Biochemist: The target is a HigA family addiction module antidote from Pseudomonadota: MSNSLIIKTITEDTTMMHSYPHPGEILKETVFTPLHLSVTDAAERLSMSRVALSRVLNGKAGISPDLALRLEKAGVSTARFWINLQANYDLWLARQHEQPSVRPLQATAA

The starting nanobody, numbered sequentially along its chain, is: EVQLLESGGGEVQPGGSLRLSCAASGFTFSENTMSWYRQAPGKQREWVSIIFISGRAYYAESVKGRFTISRDNAKNTLYLQMSSLRAEDTAVYYCARIGGLNNNNGTEEPDYWGQGTLVTVKP

Here is the predicted structure of the unmutated complex.
């Protein structure tokens, strides 16, 4: 089933959103804050620098596949969930600017 | 025991306004992300809005600009201010708590739901 009703709704309509939560905001608001995790301690447990983790939590960096796997190992959802969440944010962000003219790579079926 | 109790539903004319409330108990309200969902007759329950612990809010496209989610941590109460109501907003509205992402239910759906409050927008 979908990763989340919230996430599913967001992923299905990225073209209609004025704002879209950064994956780091979701990690902060649904994991770090409720569990009172210190960024320093969590970074050590996730085998990354505190600065790198802080940038993710503040929406300055994305959740890499490596971080997604480490979150899964740490018991924080699945790697697939975090990868999908990041991909949907990236797609939403790309939709905020106009793309150039593009022609089909495949002819319309007869 | 976690309890969520919605109130404020009723009948309203198109273009009208309503304010829904959700009284929360049995958990530390201020430390939990909260959300509203709705279910129209014969349809799937759908997400309406979410408010994070920080107070930042996000909305489904169908309600953006017309609905405002807010929270009062001192009163353990979640709100949904609805305006410019339309017939398609007719539904039972549910208050929901978003569980932590360290369990199967917390990552994909709310872990606790209220009983719902009916909003009917007359045709």
């Amino acid at each position: 089933m979908s990763n989340s009703l919230i996430i599913k709704t967001i992923t299905e309509d990225t073209t209609m959103m004025h704002s879209y939560p950064h994956p780091g905001e979701i990690l902060k608001e649904t994991v770090f804050t409720p569990l009172h995790l210190s960024v320093t301690d969590a970074a050590e447990r996730l085998s990354m620098s505190r600065v790198a983790l802080s940038r993710v939590l503040n929406g300055k960096a994305g959740i890499s596949p490596d971080l997604a796997l480490r979150l899964e190992k740490a018991g924080v959802s699945t790697a697939r969930f975090w990868i999908n969440l990041q991909a949907n944010y990236d797609l939403w962000l790309a939709r905020q600017h106009e793309q150039p003219s593009v022609r089909p790579l495949q002819a319309t079926a007869a | 025991e976690v309890q969520l109790l919605e109130s404020g539903g009723g009948e309203v004319q198109p273009g009208g306004s309503l304010r829904l409330s959700c009284a929360a108990s049995g958990f530390t309200f201020s430390e939990n992300t909260m959300s509203w969902y709705r279910q129209a007759p014969g349809k799937q329950r759908e997400w309406v809005s979410i408010i994070f612990i920080s107070g930042r809010a996000y909305y489904a496209e169908s309600v953006k600009g017309r609905f405002t989610i807010s929270r009062d941590n001192a009163k353990n109460t979640l709100y949904l201010q609805m305006s410019s109501l339309r017939a398609e907003d007719t539904a039972v509205y549910y208050c929901a708590r978003i569980g932590g992402l360290n369990n199967n239910n917390g990552t994909e759906e709310p872990d606790y739901w209220g009983q719902g409050t009916l909003v009917t927008v007359k045709p």

Structural biologist: Every structure and every effect on binding here is a computed prediction, not a measurement.

Biochemist: What does E108->Q, in the binder's CDR3, do?

Structural biologist: It makes a poorer predicted binder. E108 only grazes target S4 and L5, whereas glutamine rests against target I7 and T30. However, binder T33 loses its hydrogen bond to the target's E29 backbone, which may outweigh that gain. The start remains the incumbent.

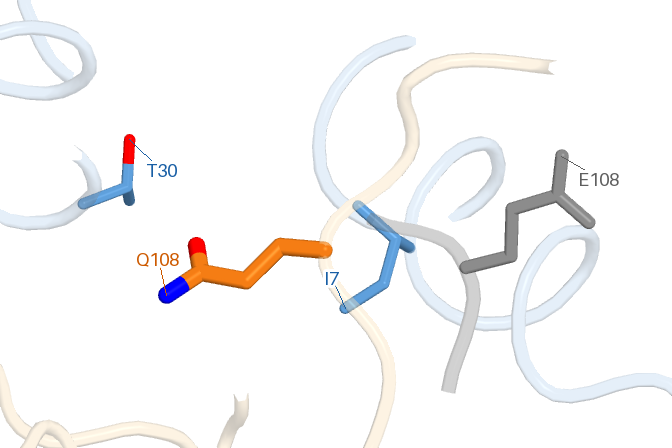
E108->Q beside target I7 and T30, with the old binder overlaid on the new pose: old side chain gray, new orange, target residues blue. The close-ups each come from a single predicted structure, whose polar contacts are dashed; the discussion ignores those that don't recur across predictions.

Biochemist: How about S54->N in CDR2?

Structural biologist: The modelled interaction gets far weaker. Serine hydrogen-bonds to target E29 through both backbone and side chain. The candidate cannot be placed reliably, so I can only infer that the longer asparagine fits this arrangement badly.

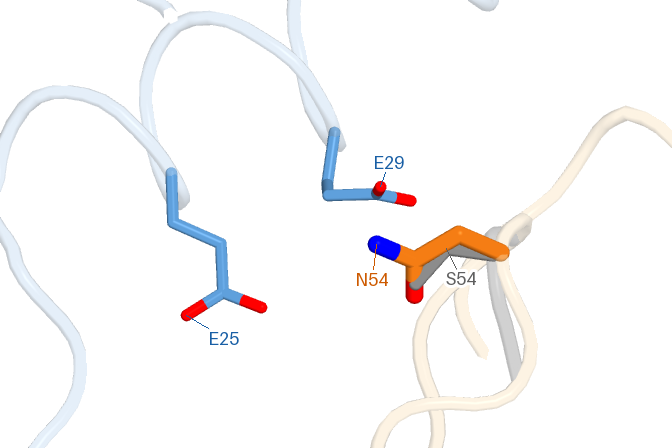
S54->N overlaid on the earlier pose, with target E25 and E29.

Biochemist: And R56->K in CDR2 with I98->L in CDR3?

Structural biologist: That pair is a poorer predicted binder. Lysine still lies against target E25 but loses arginine's salt bridge, despite keeping the charge. I98 nestles against target I6, which leucine merely brushes. Either change could be responsible.

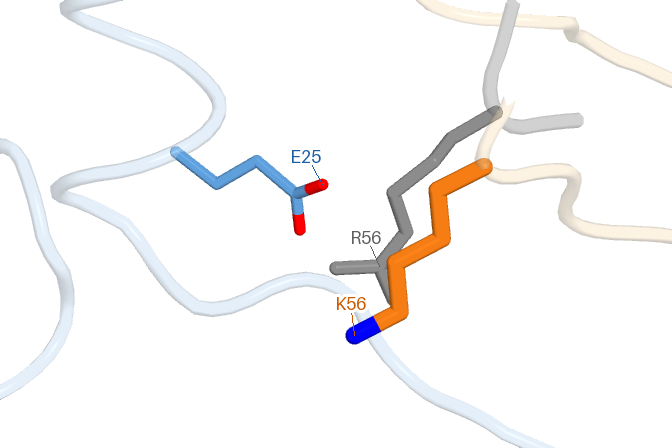
R56->K beside target E25.

Biochemist: What happens with I50->F in CDR2?

Structural biologist: The modelled interaction gets stronger, and this candidate becomes the incumbent. Isoleucine contacts target I6; phenylalanine also reaches target I10 and M17, suggesting that the ring covers more hydrophobic surface. Binder Y59 gains a backbone hydrogen bond with target H18, although binder T33 loses its bond to target E29.

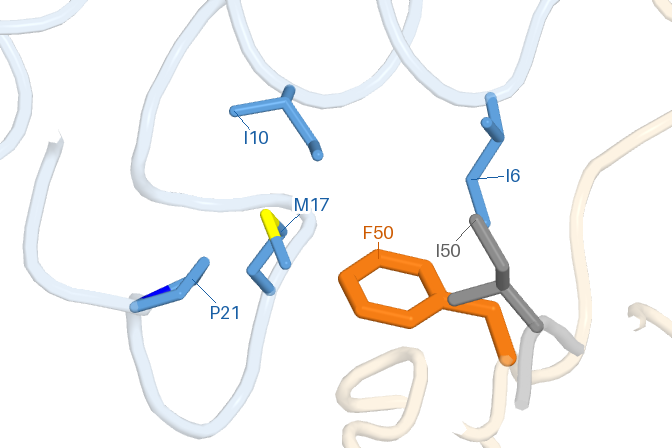
I50->F among target I6, I10, M17 and P21.

Biochemist: What about S35->Q in CDR1 with Y58->W in CDR2?

Structural biologist: This is a much poorer predicted binder, with no dependable pose. S35 has no steady target contact, but Y58 lies along target S19, Y20, P21 and E25, hydrogen-bonding to the last. Tryptophan is bulkier and lacks the hydroxyl, a plausible cost, though the glutamine may contribute.

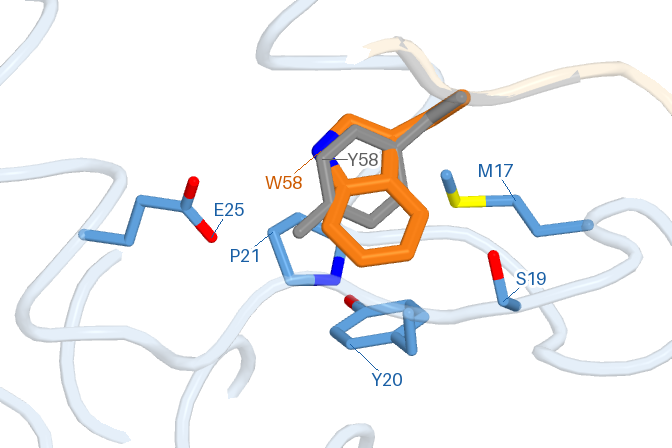
Y58->W overlaid on the earlier pose, with target M17, S19, Y20, P21 and E25.

Biochemist: How does E31->S in CDR1 fare with G100->N in CDR3?

Structural biologist: Together they give a better predicted binder, and both are kept. Position 31 trades a hydrogen bond to target H36 for a light touch on target P34. Asparagine settles against target T30 and P34, where glycine has no steady contact. The pose shifts too, bringing binder N102 against target L35 and binder N104 against target G75, while binder F50 leaves target I6. Neither change can be credited alone.

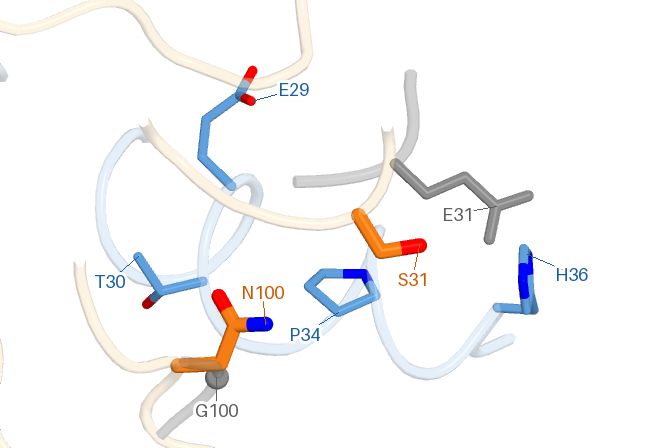
G100->N and E31->S with target E29, T30, P34 and H36.

Biochemist: What does F52->I in CDR2 do?

Structural biologist: Predicted binding weakens sharply, and no trustworthy pose emerges. F52 spans target P21 and the helical residues E25, I26 and E29. Isoleucine is also hydrophobic, but its branched shape probably cannot replace a broad, flat ring.

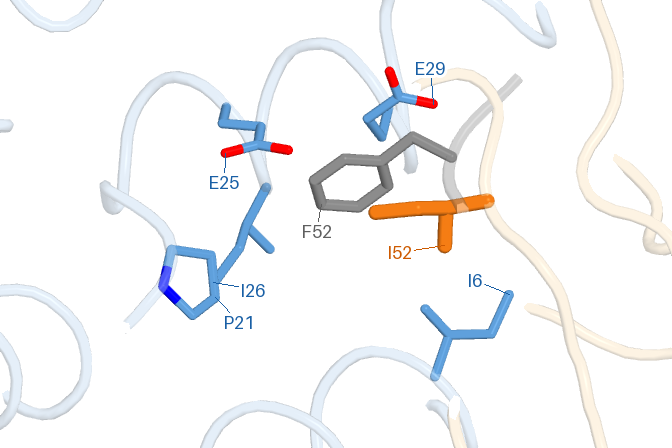
F52->I with target I6, P21, E25, I26 and E29.

Biochemist: And F52->H?

Structural biologist: It is also a far poorer predicted binder, again without a reliable pose. Histidine offers that same patch a ring, but a smaller, more polar one. The site seems to need both breadth and hydrophobicity.

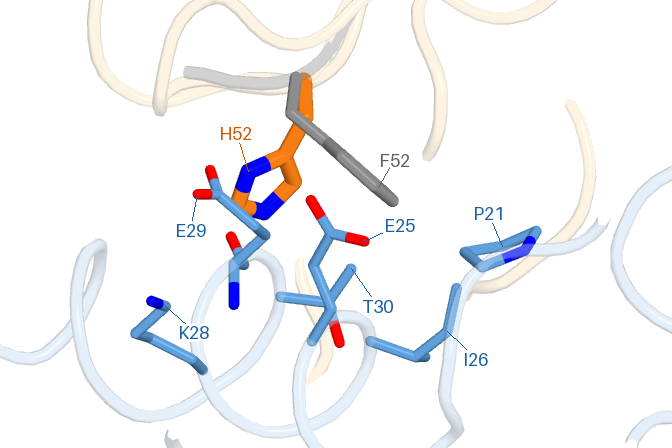
F52->H overlaid on the earlier pose, with target residues including P21, E25, I26 and E29.

Biochemist: What about F50->I, restoring the starting residue?

Structural biologist: The modelled interaction becomes much weaker. In this incumbent, F50 sits against target M17 and P21; isoleucine meets target L5 instead, in a shifted pose. Backbone hydrogen bonds from binder Y59 and E61 to target H18 and M16 disappear, so the ring may steady this particular arrangement.

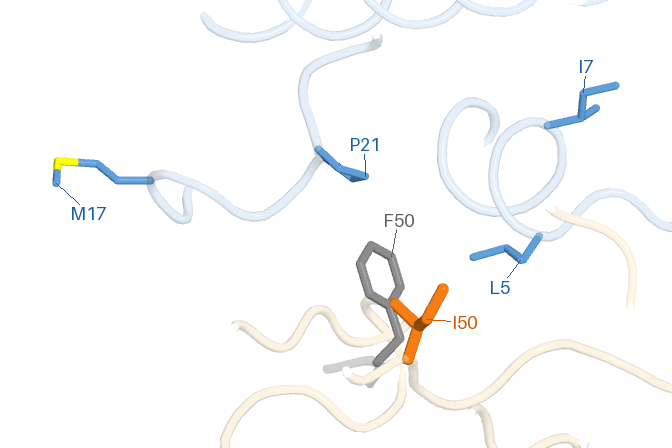
F50->I with target L5, I7, M17 and P21.

Biochemist: How does Y58->V fare?

Structural biologist: It yields a much poorer predicted binder whose placement is uncertain. Valine is probably too short to cover target S19, Y20 and P21 as tyrosine does, and its side chain cannot hydrogen-bond to target E25.

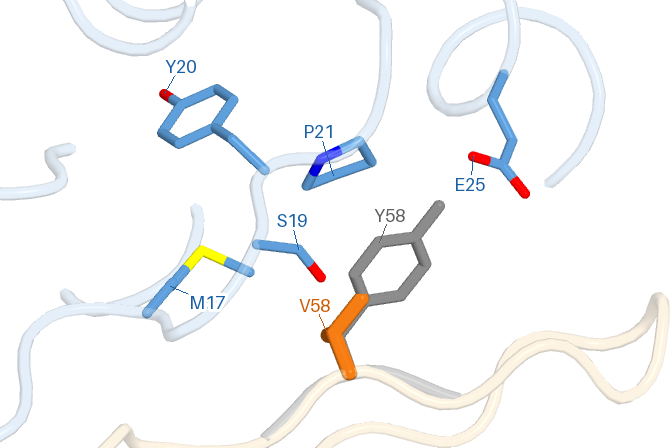
Y58->V overlaid on the earlier pose, with target M17, S19, Y20, P21 and E25.

Biochemist: And Y59->W in CDR2 with N100->S?

Structural biologist: The modelled interaction weakens greatly. Tryptophan preserves the backbone bond with target H18. Serine replaces asparagine's packing against target T30 and P34 with a hydrogen bond to the T30 backbone, while binder L101 loses its own bond there. That points toward CDR3, without clearing the tryptophan.

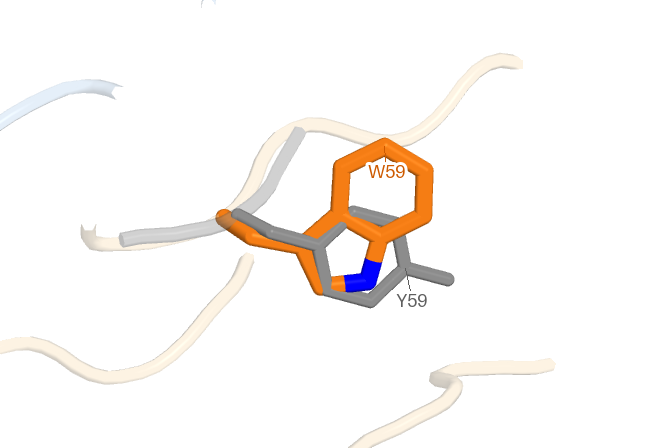
Y59->W, with no target residue near enough to draw.

Biochemist: What does E108->L do?

Structural biologist: It produces a better predicted binder, the new incumbent. By now the glutamate lies against target I26 and F81, hydrophobic company for a charge. Leucine contacts target I10 and I26, probably a better chemical match, even though some other CDR3 contacts lapse. The glutamine result suggests that removing charge is not enough, although it comes from an earlier pose.

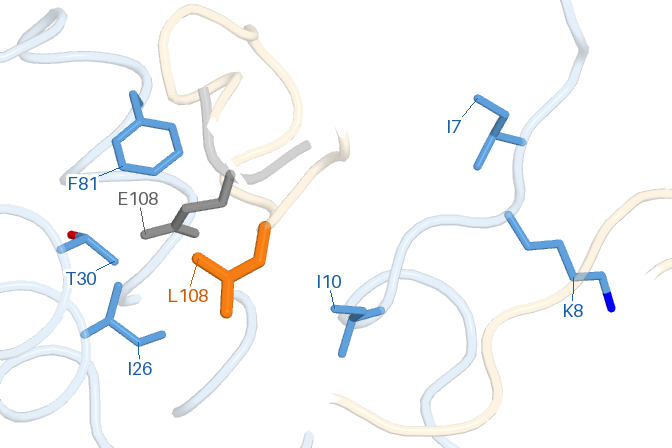
E108->L among target I7, K8, I10, I26, T30 and F81.

Biochemist: How about F52->T with Y59->W?

Structural biologist: That candidate is a far poorer predicted binder. Threonine retains target E29 but gives up P21, E25 and I26. Tryptophan loses the backbone bond with target H18 and only skims M17 and S19. This fits the other replacements of binder F52, but both changes may matter.

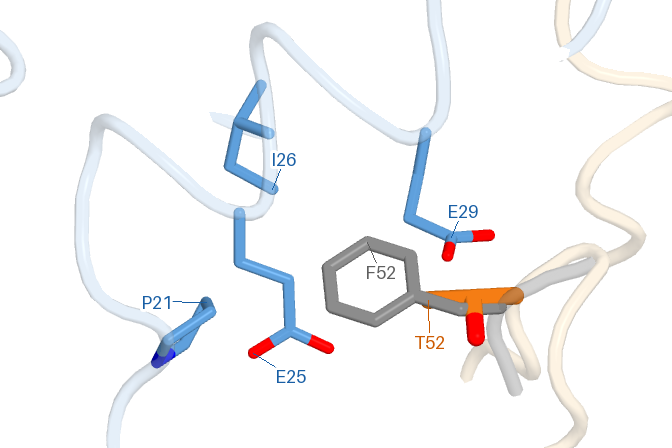
F52->T with target P21, E25, I26 and E29.

Biochemist: What about F50->I with N104->D in CDR3?

Structural biologist: Predicted binding is essentially unchanged, so the incumbent stays. Aspartate keeps asparagine's contact with target R80 and its backbone bond to target N84. Isoleucine loses the ring's contacts with target I10 and P21, and binder Y59 loses its bond to target H18. The contacts do not explain why this costs so little.

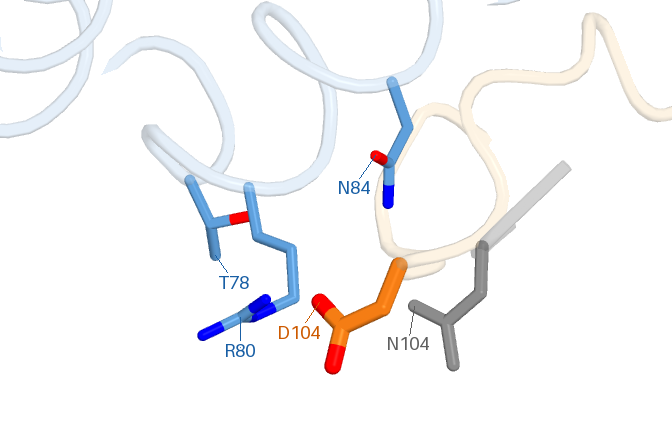
N104->D beside target T78, R80 and N84.

Biochemist: And F50->I with E109->D in CDR3?

Structural biologist: The modelled interaction holds about level, and neither change is kept. Isoleucine retains target I10 but not P21, while the shorter aspartate scarcely reaches target T9, which glutamate rests against. A new backbone bond between binder W47 and target K8 may offset the one binder Y59 loses.

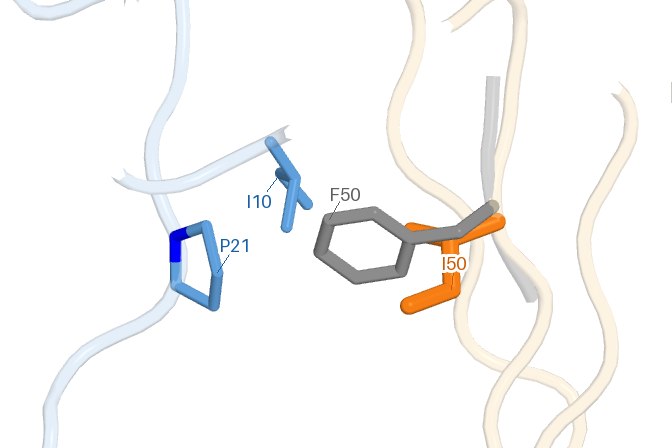
F50->I beside target I10 and P21.

Biochemist: What happens with T33->H in CDR1 and N105->K in CDR3?

Structural biologist: The modelled interaction gets weaker. Threonine hardly meets target T30; histidine hydrogen-bonds to it and leans on target E29. Lysine keeps asparagine's backbone bond to target N88 and adds a salt bridge with target E12. Yet binder I53 loses its backbone bond to target E29, and binder F50 leaves target P21. Those losses may outweigh the additions.

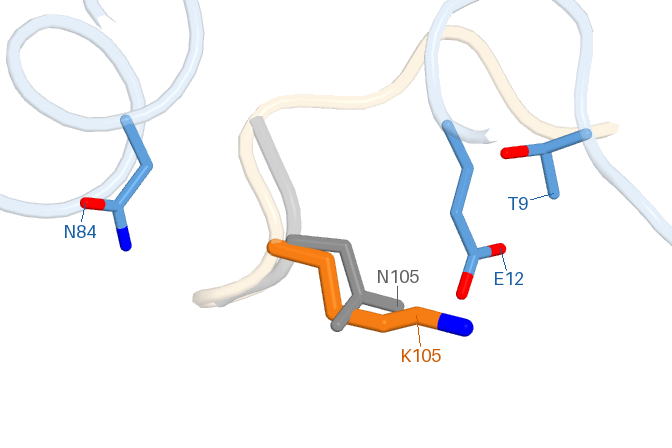
N105->K with target T9, E12 and N84.

Biochemist: Which design comes out best overall?

Structural biologist: The incumbent carrying E31->S, I50->F, G100->N and E108->L, a far better predicted binder than the start, with a confidently modelled interface. Its sequence is: EVQLLESGGGEVQPGGSLRLSCAASGFTFSSNTMSWYRQAPGKQREWVSFIFISGRAYYAESVKGRFTISRDNAKNTLYLQMSSLRAEDTAVYYCARIGNLNNNNGTLEPDYWGQGTLVTVKP

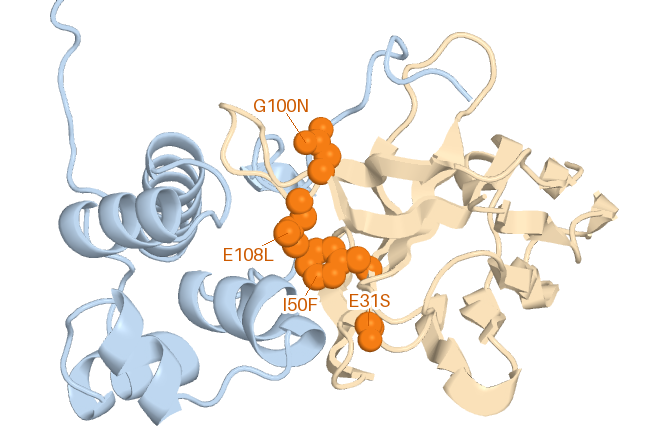
The whole final complex, with the target pale blue, the binder pale orange and side chains that differ from the start as orange spheres.

Biochemist: So what does this target want from a binder?

Structural biologist: The predictions favor an interface anchored by CDR2. Binder F52 and Y58 spread aromatic rings over target P21 and its surroundings. Small, polar binder S54 and the I53 backbone hydrogen-bond to target E29, while binder R56 forms a salt bridge with target E25.

They also favor hydrophobic side chains near target I10: leucine at binder position 108 and phenylalanine at 50, although isoleucine at 50 is tolerated in two paired changes once L108 is present. Binder S31 and N100 are favored as a pair. Framework residues meet the target's N-terminal stretch, and the CDR3 backbone bonds to target S77, N84 and N88.

The predictions argue against smaller or more polar residues at binder position 52, replacing the tyrosine at 58, lengthening the serine at 54, or adding contacts at the expense of hydrogen bonds to target E29.